The target, a YopX family protein from Clostridium: MSRFKFRIWDNANLKMYNKAIVGNFPETVPMVLIEGNWLHIEPKLCEVMQCTGIKDINKQFIYEGDICEVTYCNFDGKPYDNSLIREVKWKSSSYRLCENYCGTELSSSLTTKDIFSVKVIGNIYEGIKDEFYKSVSKC

The starting binder, a nanobody (VHH): QVQLVESGGGLVQPGGSLRLSCAASRSSLDVILMGWYRQAPGKERESVASHMGPDLTGYADSVKGRFTISRDNAKNTVYLQMNSLKPEDTAVYYCTTKDFDRDERSWGQGTQVTVSS

Computed backbone of the complex, before any changes:
Amino acid sequence: MSRFKFRIWDNANLKMYNKAIVGNFPETVPMVLIEGNWLHIEPKLCEVMQCTGIKDINKQFIYEGDICEVTYCNFDGKPYDNSLIREVKWKSSSYRLCENYCGTELSSSLTTKDIFSVKVIGNIYEGIKDEFYKSVSKC
Amino acid sequence: QVQLVESGGGLVQPGGSLRLSCAASRSSLDVILMGWYRQAPGKERESVASHMGPDLTGYADSVKGRFTISRDNAKNTVYLQMNSLKPEDTAVYYCTTKDFDRDERSWGQGTQVTVSS
């Protein structure tokens, strides 16, 4: 059910629409709700993000393109003291928490039992309140 | 199946250094927890160090400041630099991984480290 929720980033107006649908007939047609009307957005001018159906620690749904603070468990099942900052992507037939590290993309399944917590802190189009845009590490 | 190949063990004097290596045979691991355990004779196997990222390392209290874990993701290899070795560090050291996607834990064959005067 919640996997059929979408949000749409409008590249032309630099605006996020959280009330969105995606039609698939006759072609894929993204639509957003503006002032009570469903309006088409040109597919080449927008980015569609699907809800993963999974909630973060604040009970907010996690979407593709979300930026998350992720705390993993160690071998003993205890949380690490530090967290990682990762982006939610559809990759390898699953939703994954991804980061770029020294030219290599590392990821884990969003549903792995070895995650202690996930917190949505922003998304790749709107950013986060803090200075998040720095790379994770230098090589 | 992930195969782990350890190397770098040996005999060393107290205060000496050794560098252990563990190469994973699988060509691509998206995210894995890699680390080292050790087992001394008559004791239970214990965690030594773990690595999941540059800022996600963990160490046993007994080795903090002396041992450093590092990882080369391009080679699927983890290293354990062991400095200021003590006789109580004598053990068989095992490389281990956990593949979070498959919920799968793998162990190496072990490499002997002996610290003896």
């Amino acid at each position: 059910m919640s996997r059929f929720k979408f949000r749409i980033w409008d590249n032309a107006n630099l605006k996020m629409y959280n009330k969105a649908i995606v039609g698939n007939f006759p072609e894929t047609v993204p639509m957003v709700l503006i002032e009570g009307n469903w309006l088409h957005i040109e597919p080449k001018l927008c980015e569609v993000m699907q809800c993963t159906g999974i909630k973060d620690i604040n009970k907010q749904f996690i979407y593709e393109g979300d930026i998350c603070e992720v705390t993993y468990c160690n071998f003993d099942g205890k949380p690490y003291d530090n967290s990682l900052i990762r982006e939610v992507k559809w990759k390898s037939s699953s939703y994954r928490l991804c980061e770029n590290y020294c030219g290599t993309e590392l990821s884990s399944s969003l549903t792995t039992k070895d995650i202690f917590s996930v917190k949505v802190i922003g998304n790749i189009y709107e950013g986060i309140k803090d200075e998040f845009y720095k790379s994770v590490s230098k090589c | 199946q992930v195969q782990l190949v350890e190397s770098g063990g040996g005999l060393v004097q107290p205060g000496g250094s050794l560098r252990l290596s563990c190469a994973a045979s699988r060509s691509s691991l998206d995210v894995i927890l890699m680390g080292w355990y050790r087992q001394a004779p008559g004791k239970e196997r214990e965690s030594v160090a773990s690595h999941m990222g540059p800022d996600l390392t963990g160490y046993a209290d007994s080795v903090k400041g002396r041992f450093t874990i590092s990882r080369d993701n391009a080679k699927n290899t983890v290293y354990l630099q062991m400095n200021s070795l003590k006789p109580e560090d004598t053990a068989v050291y095992y490389c281990t991984t956990k593949d979070f996607d498959r919920d799968e834990r793998s162990w190496g064959q072990g490499t002997q480290v002996t610290v003896s005067s």

The target site combined an aromatic patch (Tyr72, Phe75, Tyr80) with charged residues, including Arg86, Arg96, Glu99, Lys113 and Asp114. The nanobody met it with its CDR loops and part of its framework. Numbering here runs sequentially along each chain, not by an antibody scheme. All structures, and all judgments of whether binding rose, fell or held, came from computation rather than measurement.

The first variant changed the binder's leucine 56 to phenylalanine and glycine 58 to aspartate, both in CDR2. Predicted binding was essentially unchanged, so the start remained the running best. Position 56 traded target Tyr80 for Asn82 and Ser83, while Asp58 settled against Tyr80, perhaps offsetting the loss.

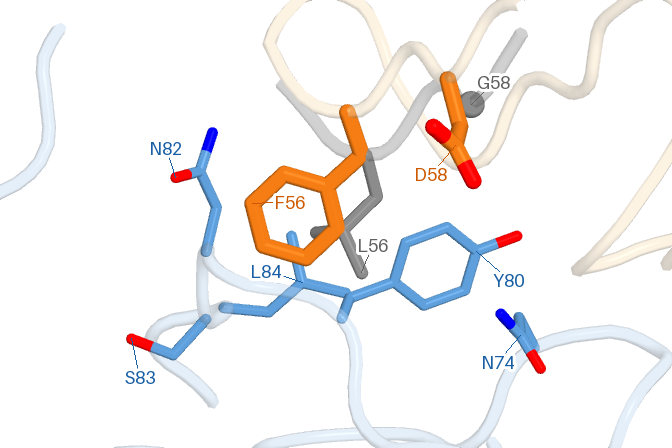
Leucine 56 to phenylalanine and glycine 58 to aspartate (old side chains gray, new orange), with target Tyr80, Asn82 and Leu84 (blue). In every panel, a dashed line is a polar contact in that particular model; the description keeps to bonds found in a majority of the models.

In CDR1, aspartate 30 to glutamate and methionine 34 to phenylalanine left predicted binding about the same and were dropped. Before and after, both positions only grazed the target, which may explain the tolerance.

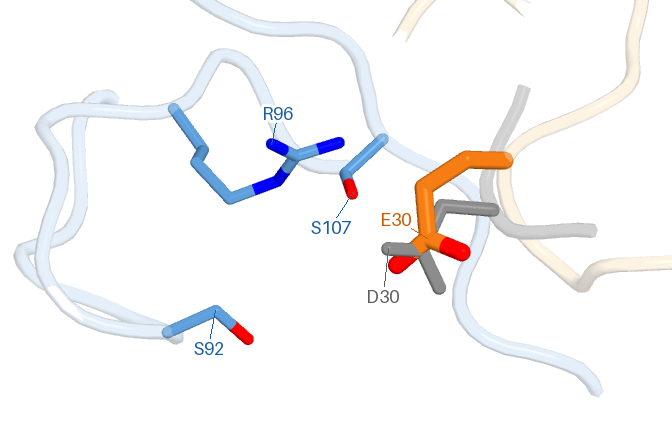
Aspartate 30 to glutamate, with target Arg96 and Ser107.

Methionine 52 to tyrosine and proline 54 to histidine, in CDR2, were predicted to improve binding greatly, giving a new running best. Met52 had rested against target Tyr72 alone, whereas Tyr52 also reached Tyr80, Leu84 and Arg86, hydrogen bonding to the arginine. His54 kept proline's contact with target Tyr101 and added a hydrogen bond to Glu99. Rings bearing polar groups plausibly suited this mixed surface, though their contributions were not separated.

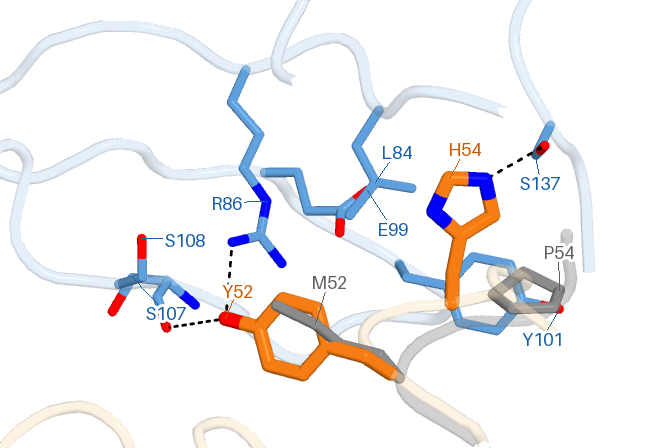
Methionine 52 to tyrosine and proline 54 to histidine, with target Leu84, Arg86, Glu99 and Tyr101.

A CDR3 variant with threonine 96 to asparagine and aspartate 101 to serine was predicted to bind far more weakly and was discarded. Its complex could not be modelled reliably. Thr96 had touched target Phe75, and Asp101 had formed a salt bridge with target Arg96, so removing that negative charge was one possible cause.

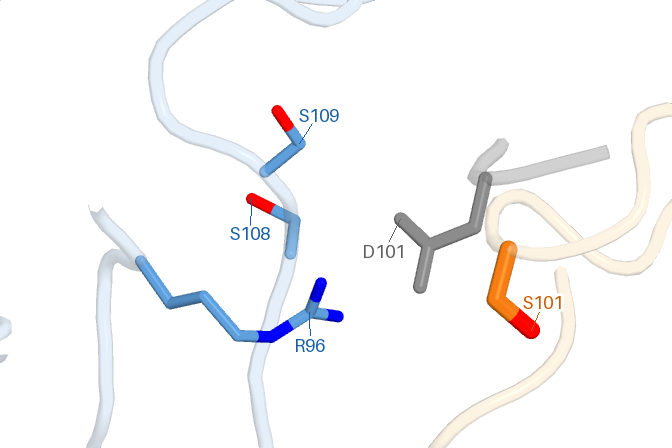
Aspartate 101 to serine, with target Arg96 and Ser109.

Glycine 58 to proline and phenylalanine 100 to tyrosine were expected to reduce affinity sharply and were not kept. Gly58 had skimmed target Tyr80, and Phe100 in CDR3 had lain against target Tyr72 and Asp114. With no trustworthy placement for the variant, backbone strain from proline or crowding by the hydroxyl remained conjecture.

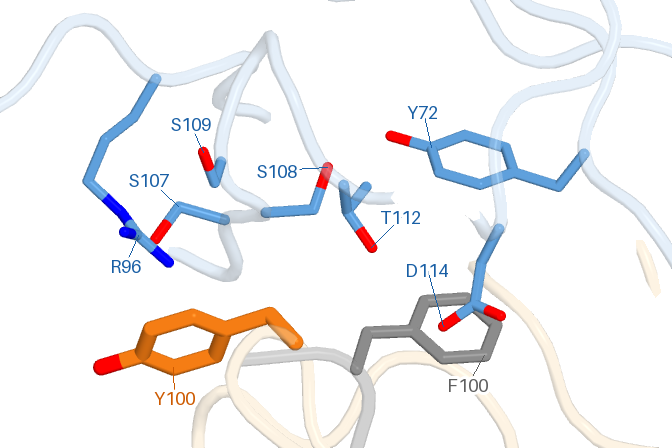
Phenylalanine 100 to tyrosine, with target Tyr72, Thr112 and Asp114.

Threonine 57 to histidine in CDR2 and threonine 97 to methionine in CDR3 were predicted to destabilize the complex severely, and the running best stood. The threonines had only brushed target Tyr80 and Phe75, respectively, and no dependable structure emerged, so contacts did not explain the result.

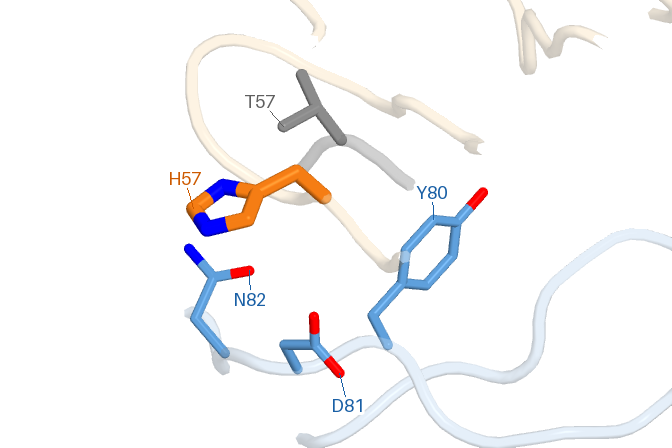
Threonine 57 to histidine, with target Tyr80, Asp81 and Asn82.

With aspartate 30 to alanine and tyrosine 52 to asparagine, predicted binding was greatly reduced, and both were rejected. Ala30 gave up target Leu106. Asn52 retained target Tyr80 but lost Tyr72, Leu84 and Arg86, probably because a short amide could not span the surface the ring had covered.

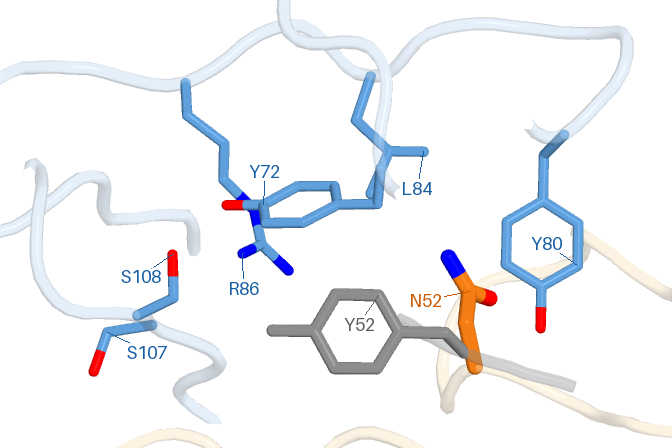
Tyrosine 52 to asparagine, with target Tyr72, Tyr80, Leu84 and Arg86.

Glycine 58 to aspartate and phenylalanine 100 to leucine were expected to enhance affinity, and both entered the running best. Where glycine had offered no side chain, Asp58 lay against target Tyr80 and hydrogen bonded to Asn74. Leu100 preserved contact with target Tyr72 and Asp114, and its backbone bonded to Thr112, suggesting that a ring was unnecessary. Asp58 had brought no net gain alongside Phe56, so it could not be credited alone.

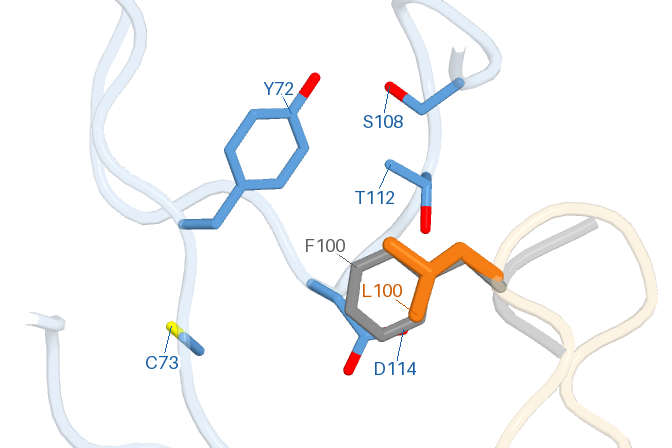
Phenylalanine 100 to leucine, with target Tyr72, Thr112 and Asp114.

Tyrosine 52 to leucine, paired with arginine 105 to glutamine in CDR3, was predicted to impair binding, and the pair was set aside. Gln105 still met target Phe75. Leu52 held target Tyr72 and Tyr80 but lost Leu84 and the hydrogen bonds to Arg86 and the Ser107 backbone, suggesting that hydrophobicity alone could not replace tyrosine.

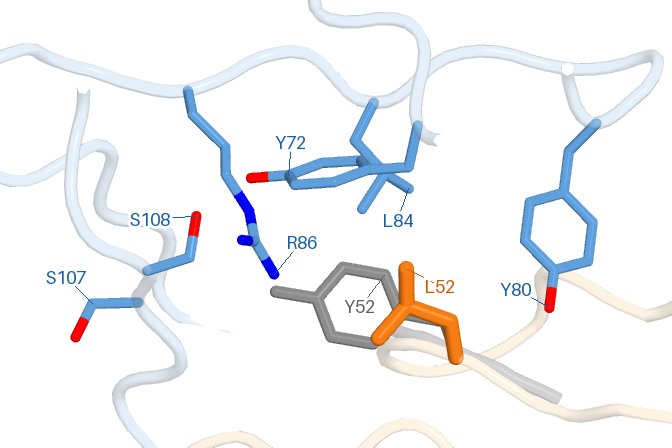
Tyrosine 52 to leucine, with target Tyr72, Tyr80, Arg86 and Ser107.

Leucine 33 to methionine in CDR1 and lysine 98 to arginine in CDR3 made little difference to predicted binding and were not adopted. Both conserved the existing chemistry: Met33 covered target Asn74, Phe75 and Tyr80 as leucine had, and Arg98 maintained the salt bridge to target Asp114.

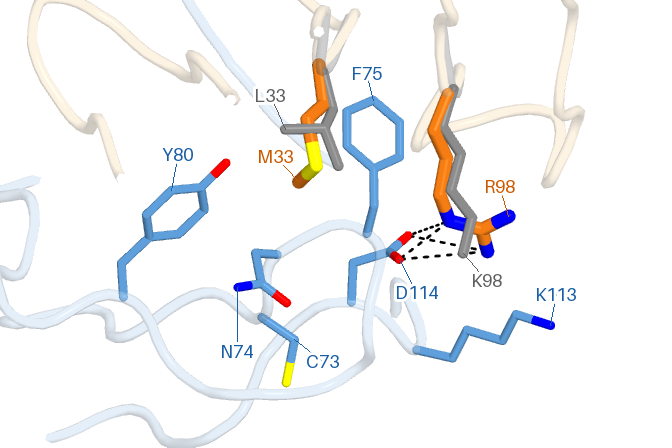
Leucine 33 to methionine and lysine 98 to arginine, with target Phe75, Tyr80 and Asp114.

The variant carrying aspartate 58 to asparagine and lysine 98 to tyrosine was predicted to bind much more weakly and went no further. Asn58 lost the hydrogen bond to target Asn74. Tyr98 hydrogen bonded to target Lys113 and Asp114 but could not form lysine's salt bridge. Either lost charge may have mattered.

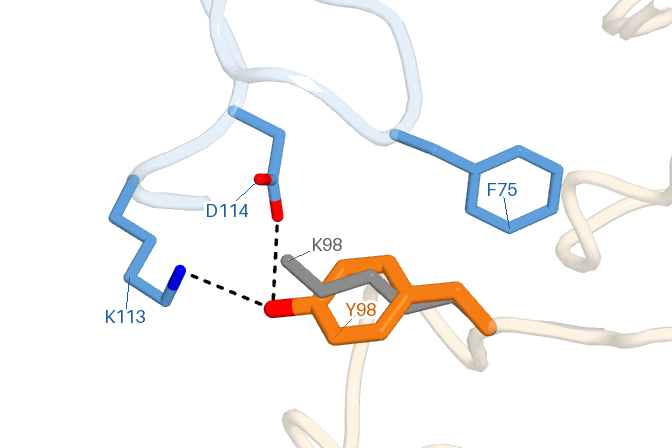
Lysine 98 to tyrosine, with target Phe75, Lys113 and Asp114.

Isoleucine 32 to leucine and leucine 33 to methionine, in CDR1, were predicted to stabilize the complex and joined the running best. Position 32 made no persistent target contact in either form, and Met33 kept leucine's partners. Elsewhere, binder His54 gained packing and a backbone hydrogen bond with target Glu99. Since Met33 with Arg98 had been neutral, an indirect effect of Leu32 on loop shape was possible but unproven.

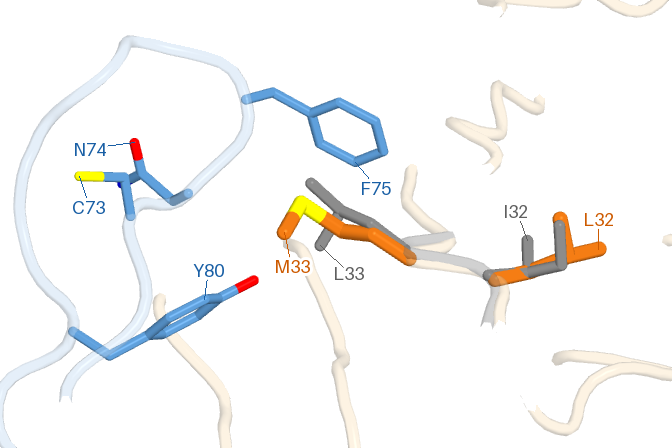
Isoleucine 32 to leucine and leucine 33 to methionine, with target Asn74, Phe75 and Tyr80.

After leucine 56 to tryptophan and threonine 57 to alanine, predicted binding was sharply reduced, and neither was retained. Trp56 kept target Tyr80 and Asn82 but lost Tyr72, Ser83 and Leu84, perhaps being too bulky to fit. Ala57 made no lasting contact, binder Asp58 came near the like-charged target Asp81, and binder His54 lost its backbone bond to target Glu99.

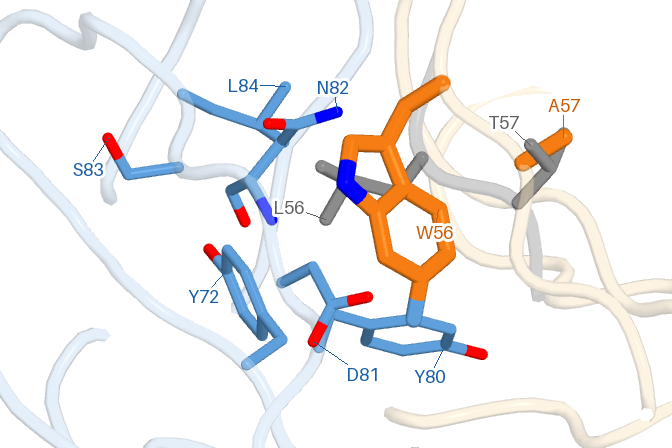
Leucine 56 to tryptophan and threonine 57 to alanine, with target Tyr72, Tyr80, Asp81 and Leu84.

Histidine 51 to aspartate in CDR2 and arginine 105 to proline were predicted to impair binding severely, leaving the running best in place. Position 51 hardly met the target either way, while Pro105 lost target Phe75. Binder Tyr52 also lost target Leu84 and its hydrogen bond to Arg86, hinting at a loop shift that new contacts elsewhere did not offset.

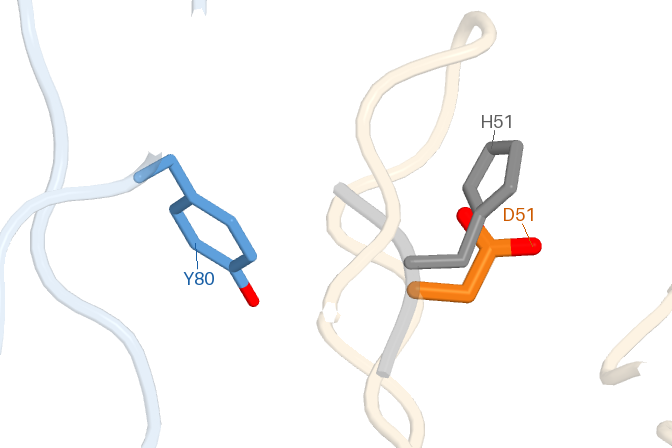
Histidine 51 to aspartate, with target Tyr80.

Histidine 51 to asparagine and aspartate 101 to tyrosine were expected to reduce affinity and were left out. Asn51 stayed peripheral. The new tyrosine leaned on target Arg96 but gave up the salt bridge and a hydrogen bond to the target's Ser109 backbone. This fitted a need for negative charge, although contacts also shifted at binder His54, Leu100 and Asp103.

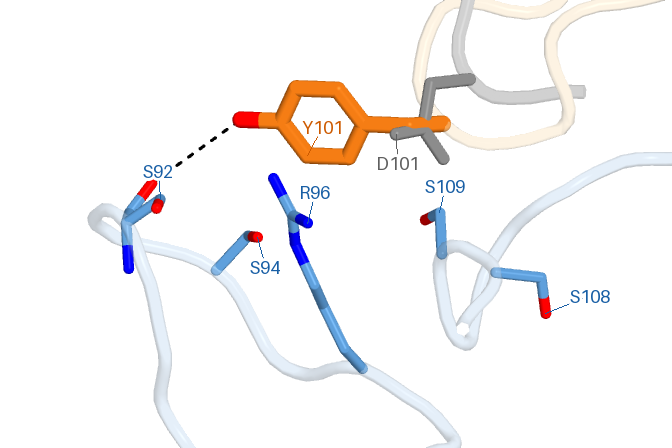
Aspartate 101 to tyrosine, with target Arg96 and Ser109.

The best design overall, predicted to bind far more tightly than the start, carried Leu32, Met33, Tyr52, His54, Asp58 and Leu100: QVQLVESGGGLVQPGGSLRLSCAASRSSLDVLMMGWYRQAPGKERESVASHYGHDLTDYADSVKGRFTISRDNAKNTVYLQMNSLKPEDTAVYYCTTKDLDRDERSWGQGTQVTVSS

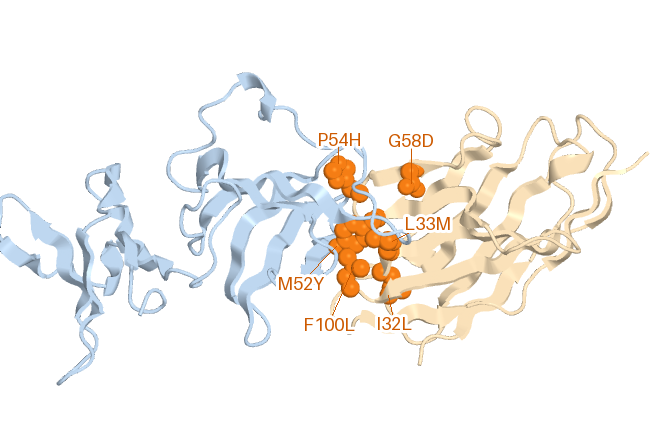
The final complex, with the target pale blue, the binder pale orange and side chains that differ from the start as orange spheres.

Against this target, the predictions favored covering the aromatic patch while satisfying the polar groups around it. On the binder, that meant tyrosine at 52 for both packing and hydrogen bonding, leucine or methionine at 33, and leucine at 56 and 100. The favored polar pairs were binder His54 with target Glu99, binder Asp58 with target Asn74, a positive side chain at binder 98 with target Asp114, and binder Asp101 with target Arg96.

Because mutations came in pairs, the warnings about individual positions were tentative. The predictions argued against shrinking binder position 52, placing tryptophan at 56, removing charge at 58, 98 or 101, and introducing proline at 58 or 105. Variants that replaced binder His51 or Thr57 also fared poorly, so light contact with the target was no assurance that a position was free to change.